# Substitutions in a minibinder against UPF0270 protein CXL00_17740

The target is UPF0270 protein CXL00_17740, from Gammaproteobacteria.

Target sequence: MLIPYDQLESDTLTRLIEDFVTRDGTDNGDETPLQTRVERVRQALSRGTAVIVFDADHQQCQLALKRDVPKEWLED

Starting minibinder sequence: SPEERREAARDFDIGLVLSEVIAKDPGNIRKAKATVKFHKKVLGQLRKLGMDDLYEELLAKHKEAQVLLKNAEAVAANQ

The two are predicted to dock like this:
């Protein structure tokens, strides 16, 4: 279920992105600051290369590449 | 706890957005079911934490989502 990222409250969107970048935990020794990682995700959302999806089975939002989302979830 | 309250507030905002998503796609049973299920989870969180103002606001949206789901199921049953 596709979530329009731009309809989320700003604080909510920021918190979701922070959760996405910290939850993935595996950074390969990358010391990139949290703020920079958050900004990269925001830019990917703005460009449309990443999307936020609601996973009904896990009852939570997930970050995904647009190309990986089933076509039926992208329809109007 | 403060962390639980932040999580519940975040989930409340997501629940409001899900309500808008299904309002724009009222025939979609799958989206409506997912929204109703998520609303139930968040209502439980808000009740547990005593966040009564948010609880009442989301409860109103939840009732609307239940009506939407019932209507969508009724339309599908006539096909």
């Amino acid at each position: 279920m596709l979530i329009p990222y731009d309809q989320l409250e700003s604080d909510t969107l920021t918190r979701l992105i922070e959760d996405f970048v910290t939850r993935d935990g595996t950074d390969n020794g990358d010391e990139t600051p949290l703020q920079t990682r958050v900004e990269r995700v925001r830019q990917a959302l703005s460009r449309g290369t990443a999307v936020i999806v609601f996973d009904a089975d896990h009852q939570q939002c997930q970050l995904a590449l647009k190309r990986d989302v089933p076509k039926e979830w992208l329809e109007d | 706890s403060p962390e639980e309250r932040r999580e519940a507030a975040r989930d409340f905002d997501i629940g409001l957005v899900l309500s808008e998503v299904i309002a724009k796609d009222p025939g979609n049973i799958r989206k409506a079911k997912a929204t109703v299920k998520f609303h139930k989870k968040v209502l439980g969180q808000l009740r547990k934490l005593g966040m009564d103002d948010l609880y009442e606001e989301l409860l109103a949206k939840h009732k609307e989502a239940q009506v939407l789901l019932k209507n969508a199921e009724a339309v599908a049953a006539n096909q």

All structures and changes in binding described here are computational predictions, and none has been confirmed by measurement.

## V17E+L18Y

Model output for V17E+L18Y: greatly impaired binding to the target. In the starting design, V17 on the binder's first helix rests against target P4, Q7 and L8, while binder L18 meets target M1, I3 and F54. The mutant cannot be placed reliably. A charge and a bulky polar ring plausibly suit this largely nonpolar surface poorly, though their effects cannot be separated. The starting design remains the incumbent, the best design so far.

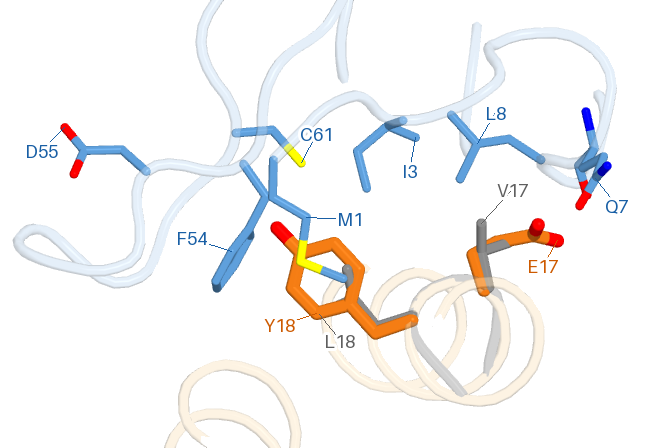
V17E+L18Y laid onto the earlier pose, with old side chains gray, new ones orange and target residues, including I3, L8 and F54, blue. The close-ups each come from a single predicted structure, whose polar contacts are dashed; only those that persist from model to model count as bonds in the text.

## E73K

Computed for E73K: essentially unaltered binding to the target. Position 73 lies on the binder's third helix, where neither glutamate nor lysine keeps a steady contact with the target. Elsewhere, binder K31 gains a hydrogen bond to the backbone of target D76, without evident benefit. The charge reversal is not carried forward.

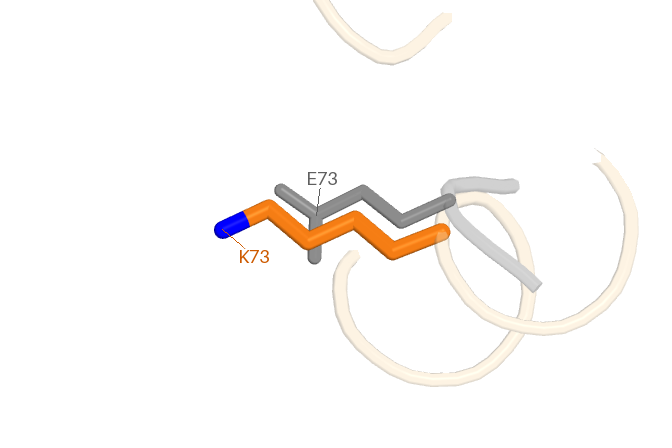
E73K, with no target residue near enough to be drawn.

## F38S

The F38S mutant is assessed next, and its predicted binding is stronger than the incumbent's. On the binder's second helix, F38 lies against target F54 and Q59 and makes a backbone hydrogen bond to Q59. Serine only grazes Q59, and the binder shifts. Binder I14 now reaches target F54 and Q60, and binder R10 settles against target D19, while binder D13 loses target T12 and binder V17 loses target P4.

Removing the large ring may let the first helix seat better, which would outweigh the lost contacts. F38S is carried forward in the new incumbent.

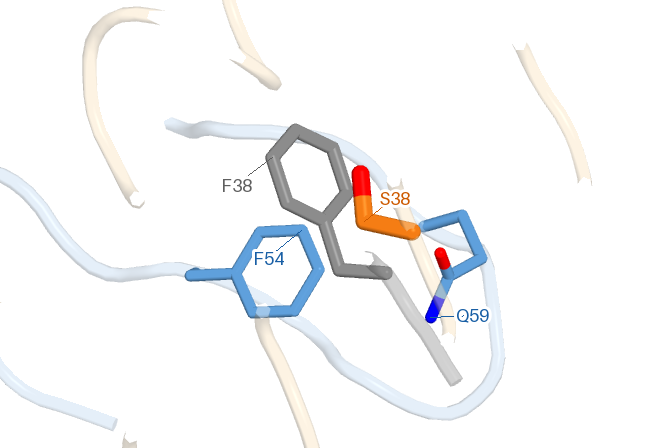
F38S beside target F54 and Q59.

## V17I

With V17I, the modelled complex seems far more loosely bound. Isoleucine touches the same target residues as valine, I3, L8 and T12, while binder I14 loses its contact with target Q60. These changes hardly explain so large a decline, although the extra methyl group may crowd a site that valine already fills. The incumbent keeps V17.

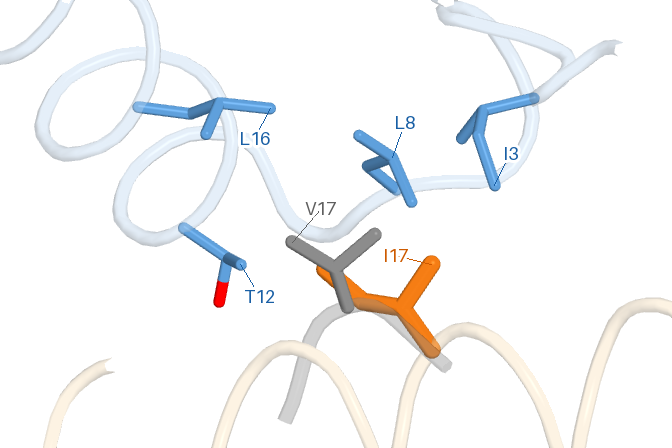
V17I among target I3, L8, T12 and L16.

## K37S

For the K37S mutant, we would expect binding to be much weaker than the incumbent's. K37, on the binder's second helix, only brushes target Q59, yet serine leaves the complex without a dependable arrangement. The substitution removes length and positive charge, but such a slight contact does not account for the result. K37 stays.

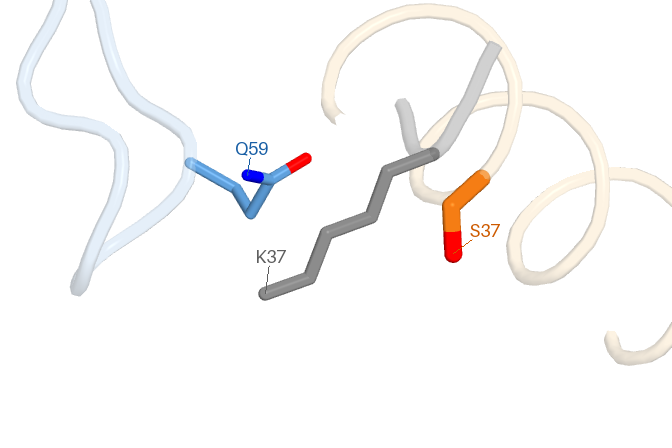
K37S laid onto the earlier pose, near target Q59.

## N28H

Model output for N28H: severely impaired binding to the target. N28 sits in the loop between the binder's first two helices, just within reach of target D76. The histidine mutant has no well-defined position on the target. Asparagine often supports turn geometries that other residues adopt less easily, so the loop's shape may be at stake, but the contacts offer little explanation. The incumbent is unchanged.

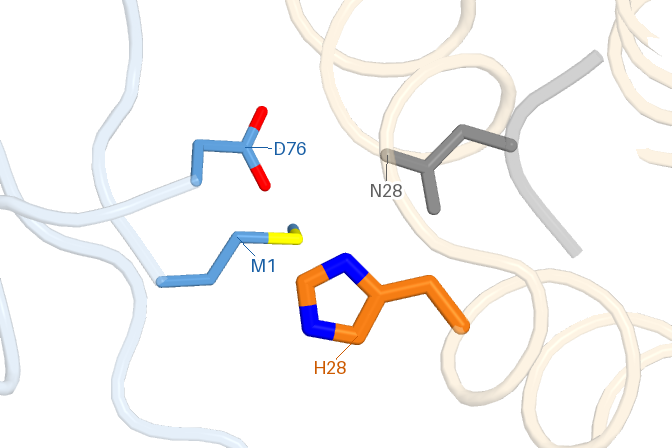
N28H laid onto the earlier pose, with target M1 and D76.

## D13S+V17L

Computed for D13S+V17L: much weaker binding to the target. D13, on the binder's first helix, forms a salt bridge with target R15, whereas neutral serine merely skims target T12. Leucine at binder position 17 keeps target I3 and L8 but trades T12 for Q7.

The binder moves, bringing its L18 and V21 against target M1, while its E20 loses a hydrogen bond to the backbone of target E9. The new packing apparently fails to repay the losses, though neither substitution can be blamed alone. Both are dropped.

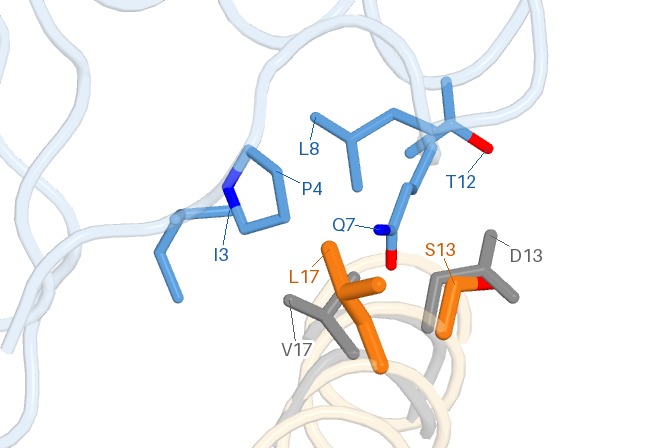
D13S+V17L near target I3, Q7, L8 and T12, with the old binder laid onto the new pose.

## I14V+A74E

Here the I14V+A74E mutant is assessed, and its predicted binding is stronger than that of the incumbent. On the binder's first helix, valine keeps isoleucine's contacts with target F54 and C61 and gives up the one with Q60. Binder position 74, on the third helix, has no lasting target contact as either alanine or glutamate.

The smaller branched side chain may fit the nonpolar patch more comfortably, but an indirect effect of the added charge cannot be excluded. Both substitutions join F38S in the new incumbent.

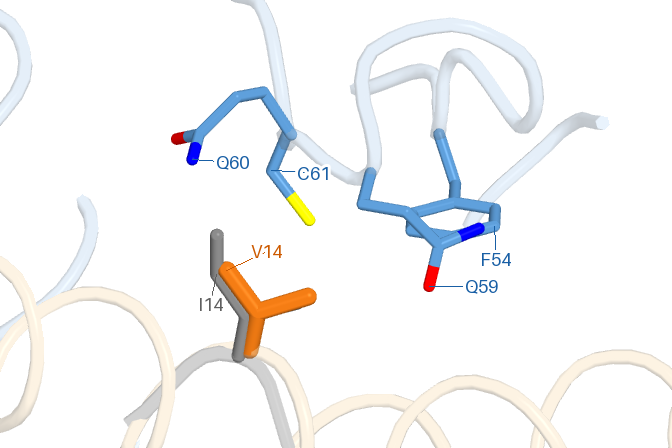
I14V beside target F54, Q59, Q60 and C61.

## V14L+E20N

With V14L+E20N, the predicted complex seems much more loosely bound. Leucine adds target I3 to the contacts with F54 and C61. Farther along the binder's first helix, E20 lies against target E9 and T12, hydrogen bonding to T12 and to the backbone of E9. The shorter, neutral asparagine loses all this and only grazes target Q7.

The pose also changes, breaking the salt bridge from binder D13 to target R15. Losing the glutamate anchor is a plausible cause, although the larger leucine may contribute. Neither substitution is kept.

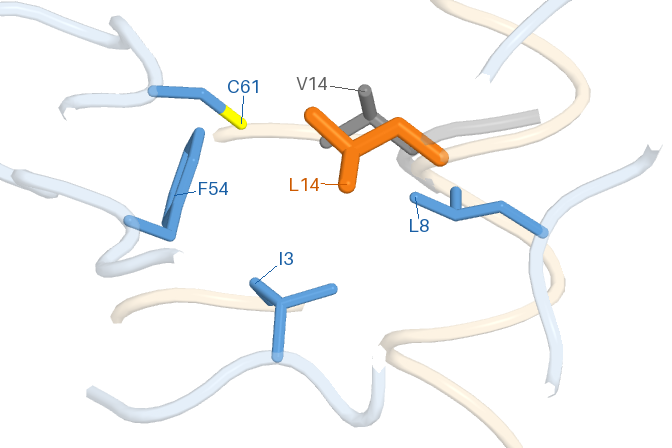
V14L near target I3, L8, F54 and C61, with the old binder laid onto the new pose.

## R10F

For the R10F mutant, we would expect far weaker binding than the incumbent's. R10, on the binder's first helix, lies against target D19 and forms a salt bridge with it, while sitting close to the like charge of target R23. Phenylalanine yields no trustworthy pose. It removes attraction and repulsion together, and the result suggests that the salt bridge is worth more than the repulsion costs. R10 is retained.

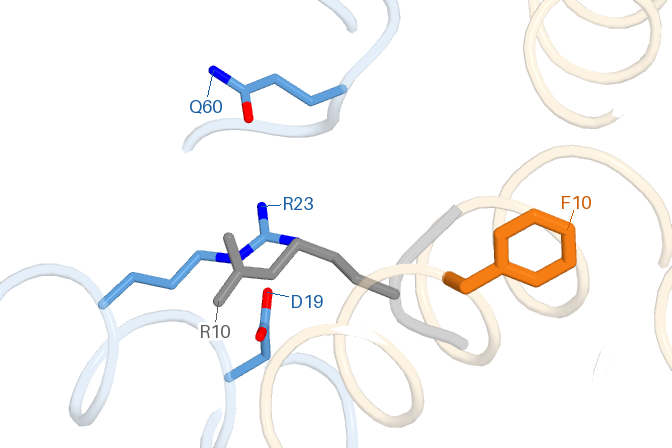
R10F with target D19, R23 and Q60.

## D13N

Model output for D13N: about the same binding to the target. Binder D13 gives up its salt bridge with target R15, but asparagine still rests against that arginine and hydrogen bonds to the backbone of target T12. Binder V17 also gains contact with target T12. The charge at position 13 thus appears dispensable when a polar side chain of similar size supplies other interactions. With no clear gain, the incumbent keeps D13.

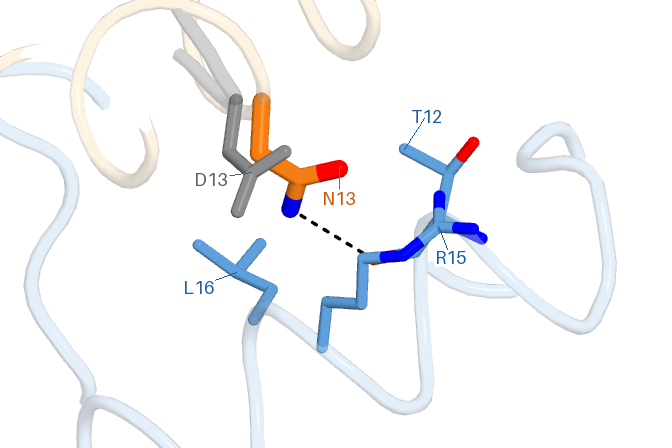
D13N beside target T12, R15 and L16.

## K24R+N28G

Computed for K24R+N28G: far weaker binding to the target. K24, late in the binder's first helix, leans on target Q7, and binder N28 lightly touches target D76. No reliable placement emerges for the mutant. Arginine keeps the charge but has a broader tip, while glycine makes the loop more flexible. Either could be responsible, and neither is carried forward.

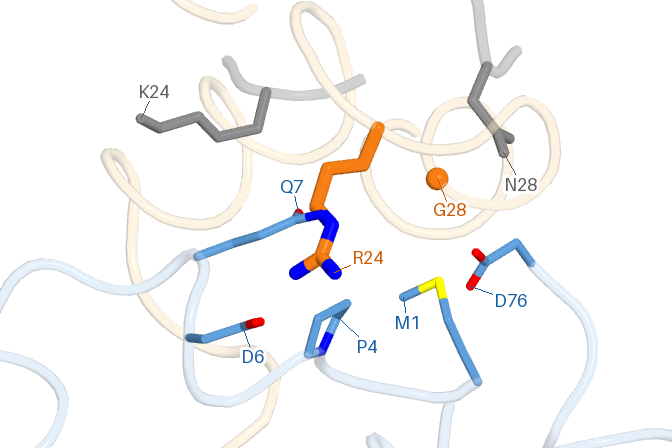
K24R+N28G laid onto the earlier pose, near target M1, P4, Q7 and D76.

## V17W+E20L

The mutant assessed here is V17W+E20L, and its computed binding is much weaker than the incumbent's. Binder V17 fits against target I3 and L8, and binder E20 hydrogen bonds to target E9 and T12. The mutant's position on the target is uncertain. Tryptophan is probably too large for the valine site, and a leucine side chain cannot form hydrogen bonds, so each substitution has a plausible cost. The incumbent stands.

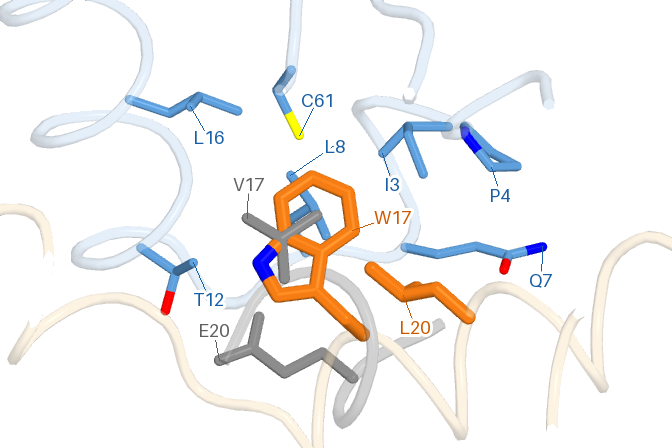
V17W+E20L laid onto the earlier pose, among target residues including I3, Q7, L8 and T12.

## E20K

With E20K, the modelled complex seems far more loosely bound. Lysine loses glutamate's hydrogen bonds to target T12 and the E9 backbone, and makes only glancing contact with target Q7. The binder shifts, and its D13 leaves target R15 for E9 and T12, much as in V14L+E20N.

Here position 20 changes alone, which strengthens the inference that its carboxylate holds the helix in register. Lysine's charged amino group cannot accept hydrogen bonds in its place. E20 stays.

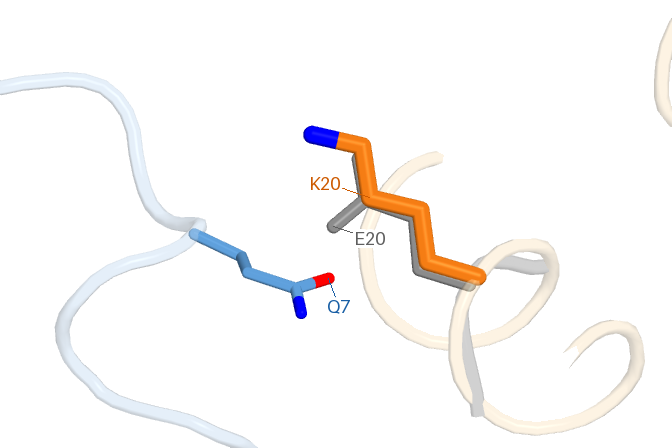
E20K near target Q7, with the old binder laid onto the new pose.

## L18V

For the L18V mutant, we would expect binding to be much weaker than the incumbent's. Binder L18 rests against the ring of target F54, and with valine no convincing pose is found. Valine is also nonpolar, but it is shorter and less favorable in a helix, so it may fail to reach the ring or may unsettle the first helix. Leucine is retained.

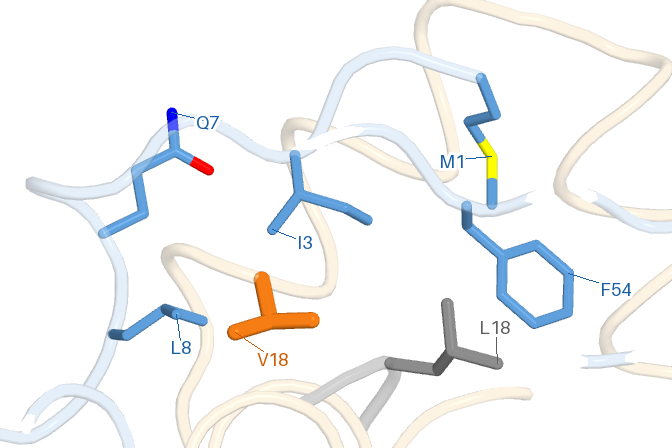
L18V laid onto the earlier pose, near target M1, I3, L8 and F54.

## V17I in the presence of V14

Model output for V17I in this background: greatly impaired binding to the target. Isoleucine keeps target I3 and L8 and adds T12. Binder L18 gains contact with target M1, and binder K24 gains a hydrogen bond to target Q7, but binder E20 loses its hydrogen bonds to target E9 and T12.

The substitution fares badly with either isoleucine or valine at binder position 14. In both cases a neighboring contact is lost, suggesting that extra bulk at position 17 disturbs the fit around it. The incumbent keeps V17.

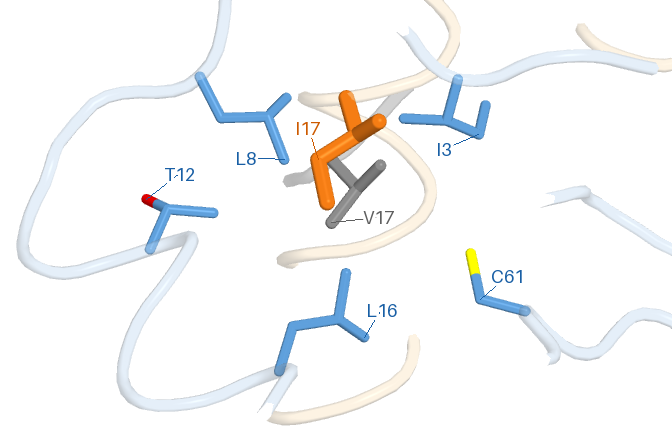
V17I among target I3, L8, T12, L16 and C61.

## K41H

Computed for K41H: much weaker binding to the target. K41, on the binder's second helix, lies along target Q59, and the histidine mutant cannot be positioned with confidence. Histidine is shorter, stiffer and mostly uncharged, so it may lack the reach or the charge that lysine offers here. The substitution is not kept.

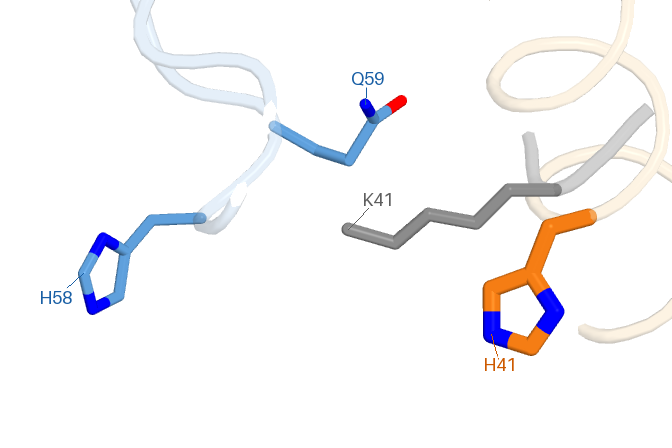
K41H laid onto the earlier pose, beside target H58 and Q59.

## F38S+I14V+A74E

The best design overall carries F38S+I14V+A74E. It is predicted to bind far better than the starting design, and its interface is modelled with confidence.

Final sequence: SPEERREAARDFDVGLVLSEVIAKDPGNIRKAKATVKSHKKVLGQLRKLGMDDLYEELLAKHKEAQVLLKNAEEVAANQ

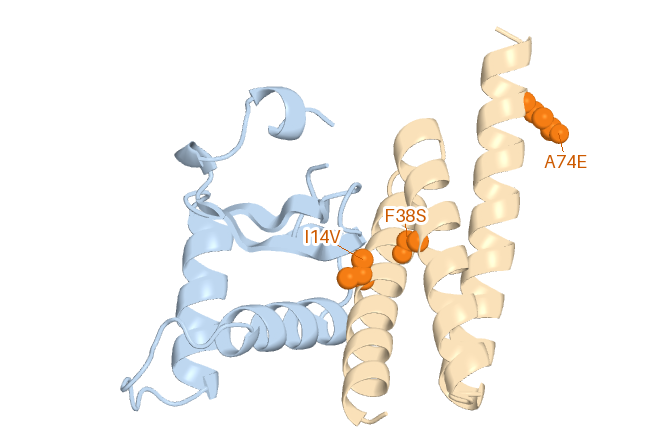
The whole final complex, with the target pale blue, the binder pale orange and the side chains changed by F38S+I14V+A74E as orange spheres.

## What the target wants from a binder

The predictions favor an interface carried by the binder's first helix, with a nonpolar center of closely matched size. Binder V14 meets target F54 and C61, binder V17 meets target I3 and L8, binder L18 reaches target F54, and binder V21 covers target I3. Valine is preferred at position 17, where every mutant with a larger residue fares much worse, while position 18 prefers leucine to the shorter valine.

Around this center, the predictions favor polar anchors: arginine at binder position 10 for target D19, and glutamate at position 20 for target T12 and the E9 backbone. Binder position 13 accepts either aspartate or asparagine beside target R15.

At the edges, binder K24, K31 and K41 meet target Q7, M1 and Q59, respectively, and a small serine is favored over phenylalanine at binder position 38. The predictions argue against adding bulk at position 17, removing the charged anchors at 10 and 20, or swapping K41 for histidine. They also caution against treating binder N28 and K37 as free to change merely because they make so little contact.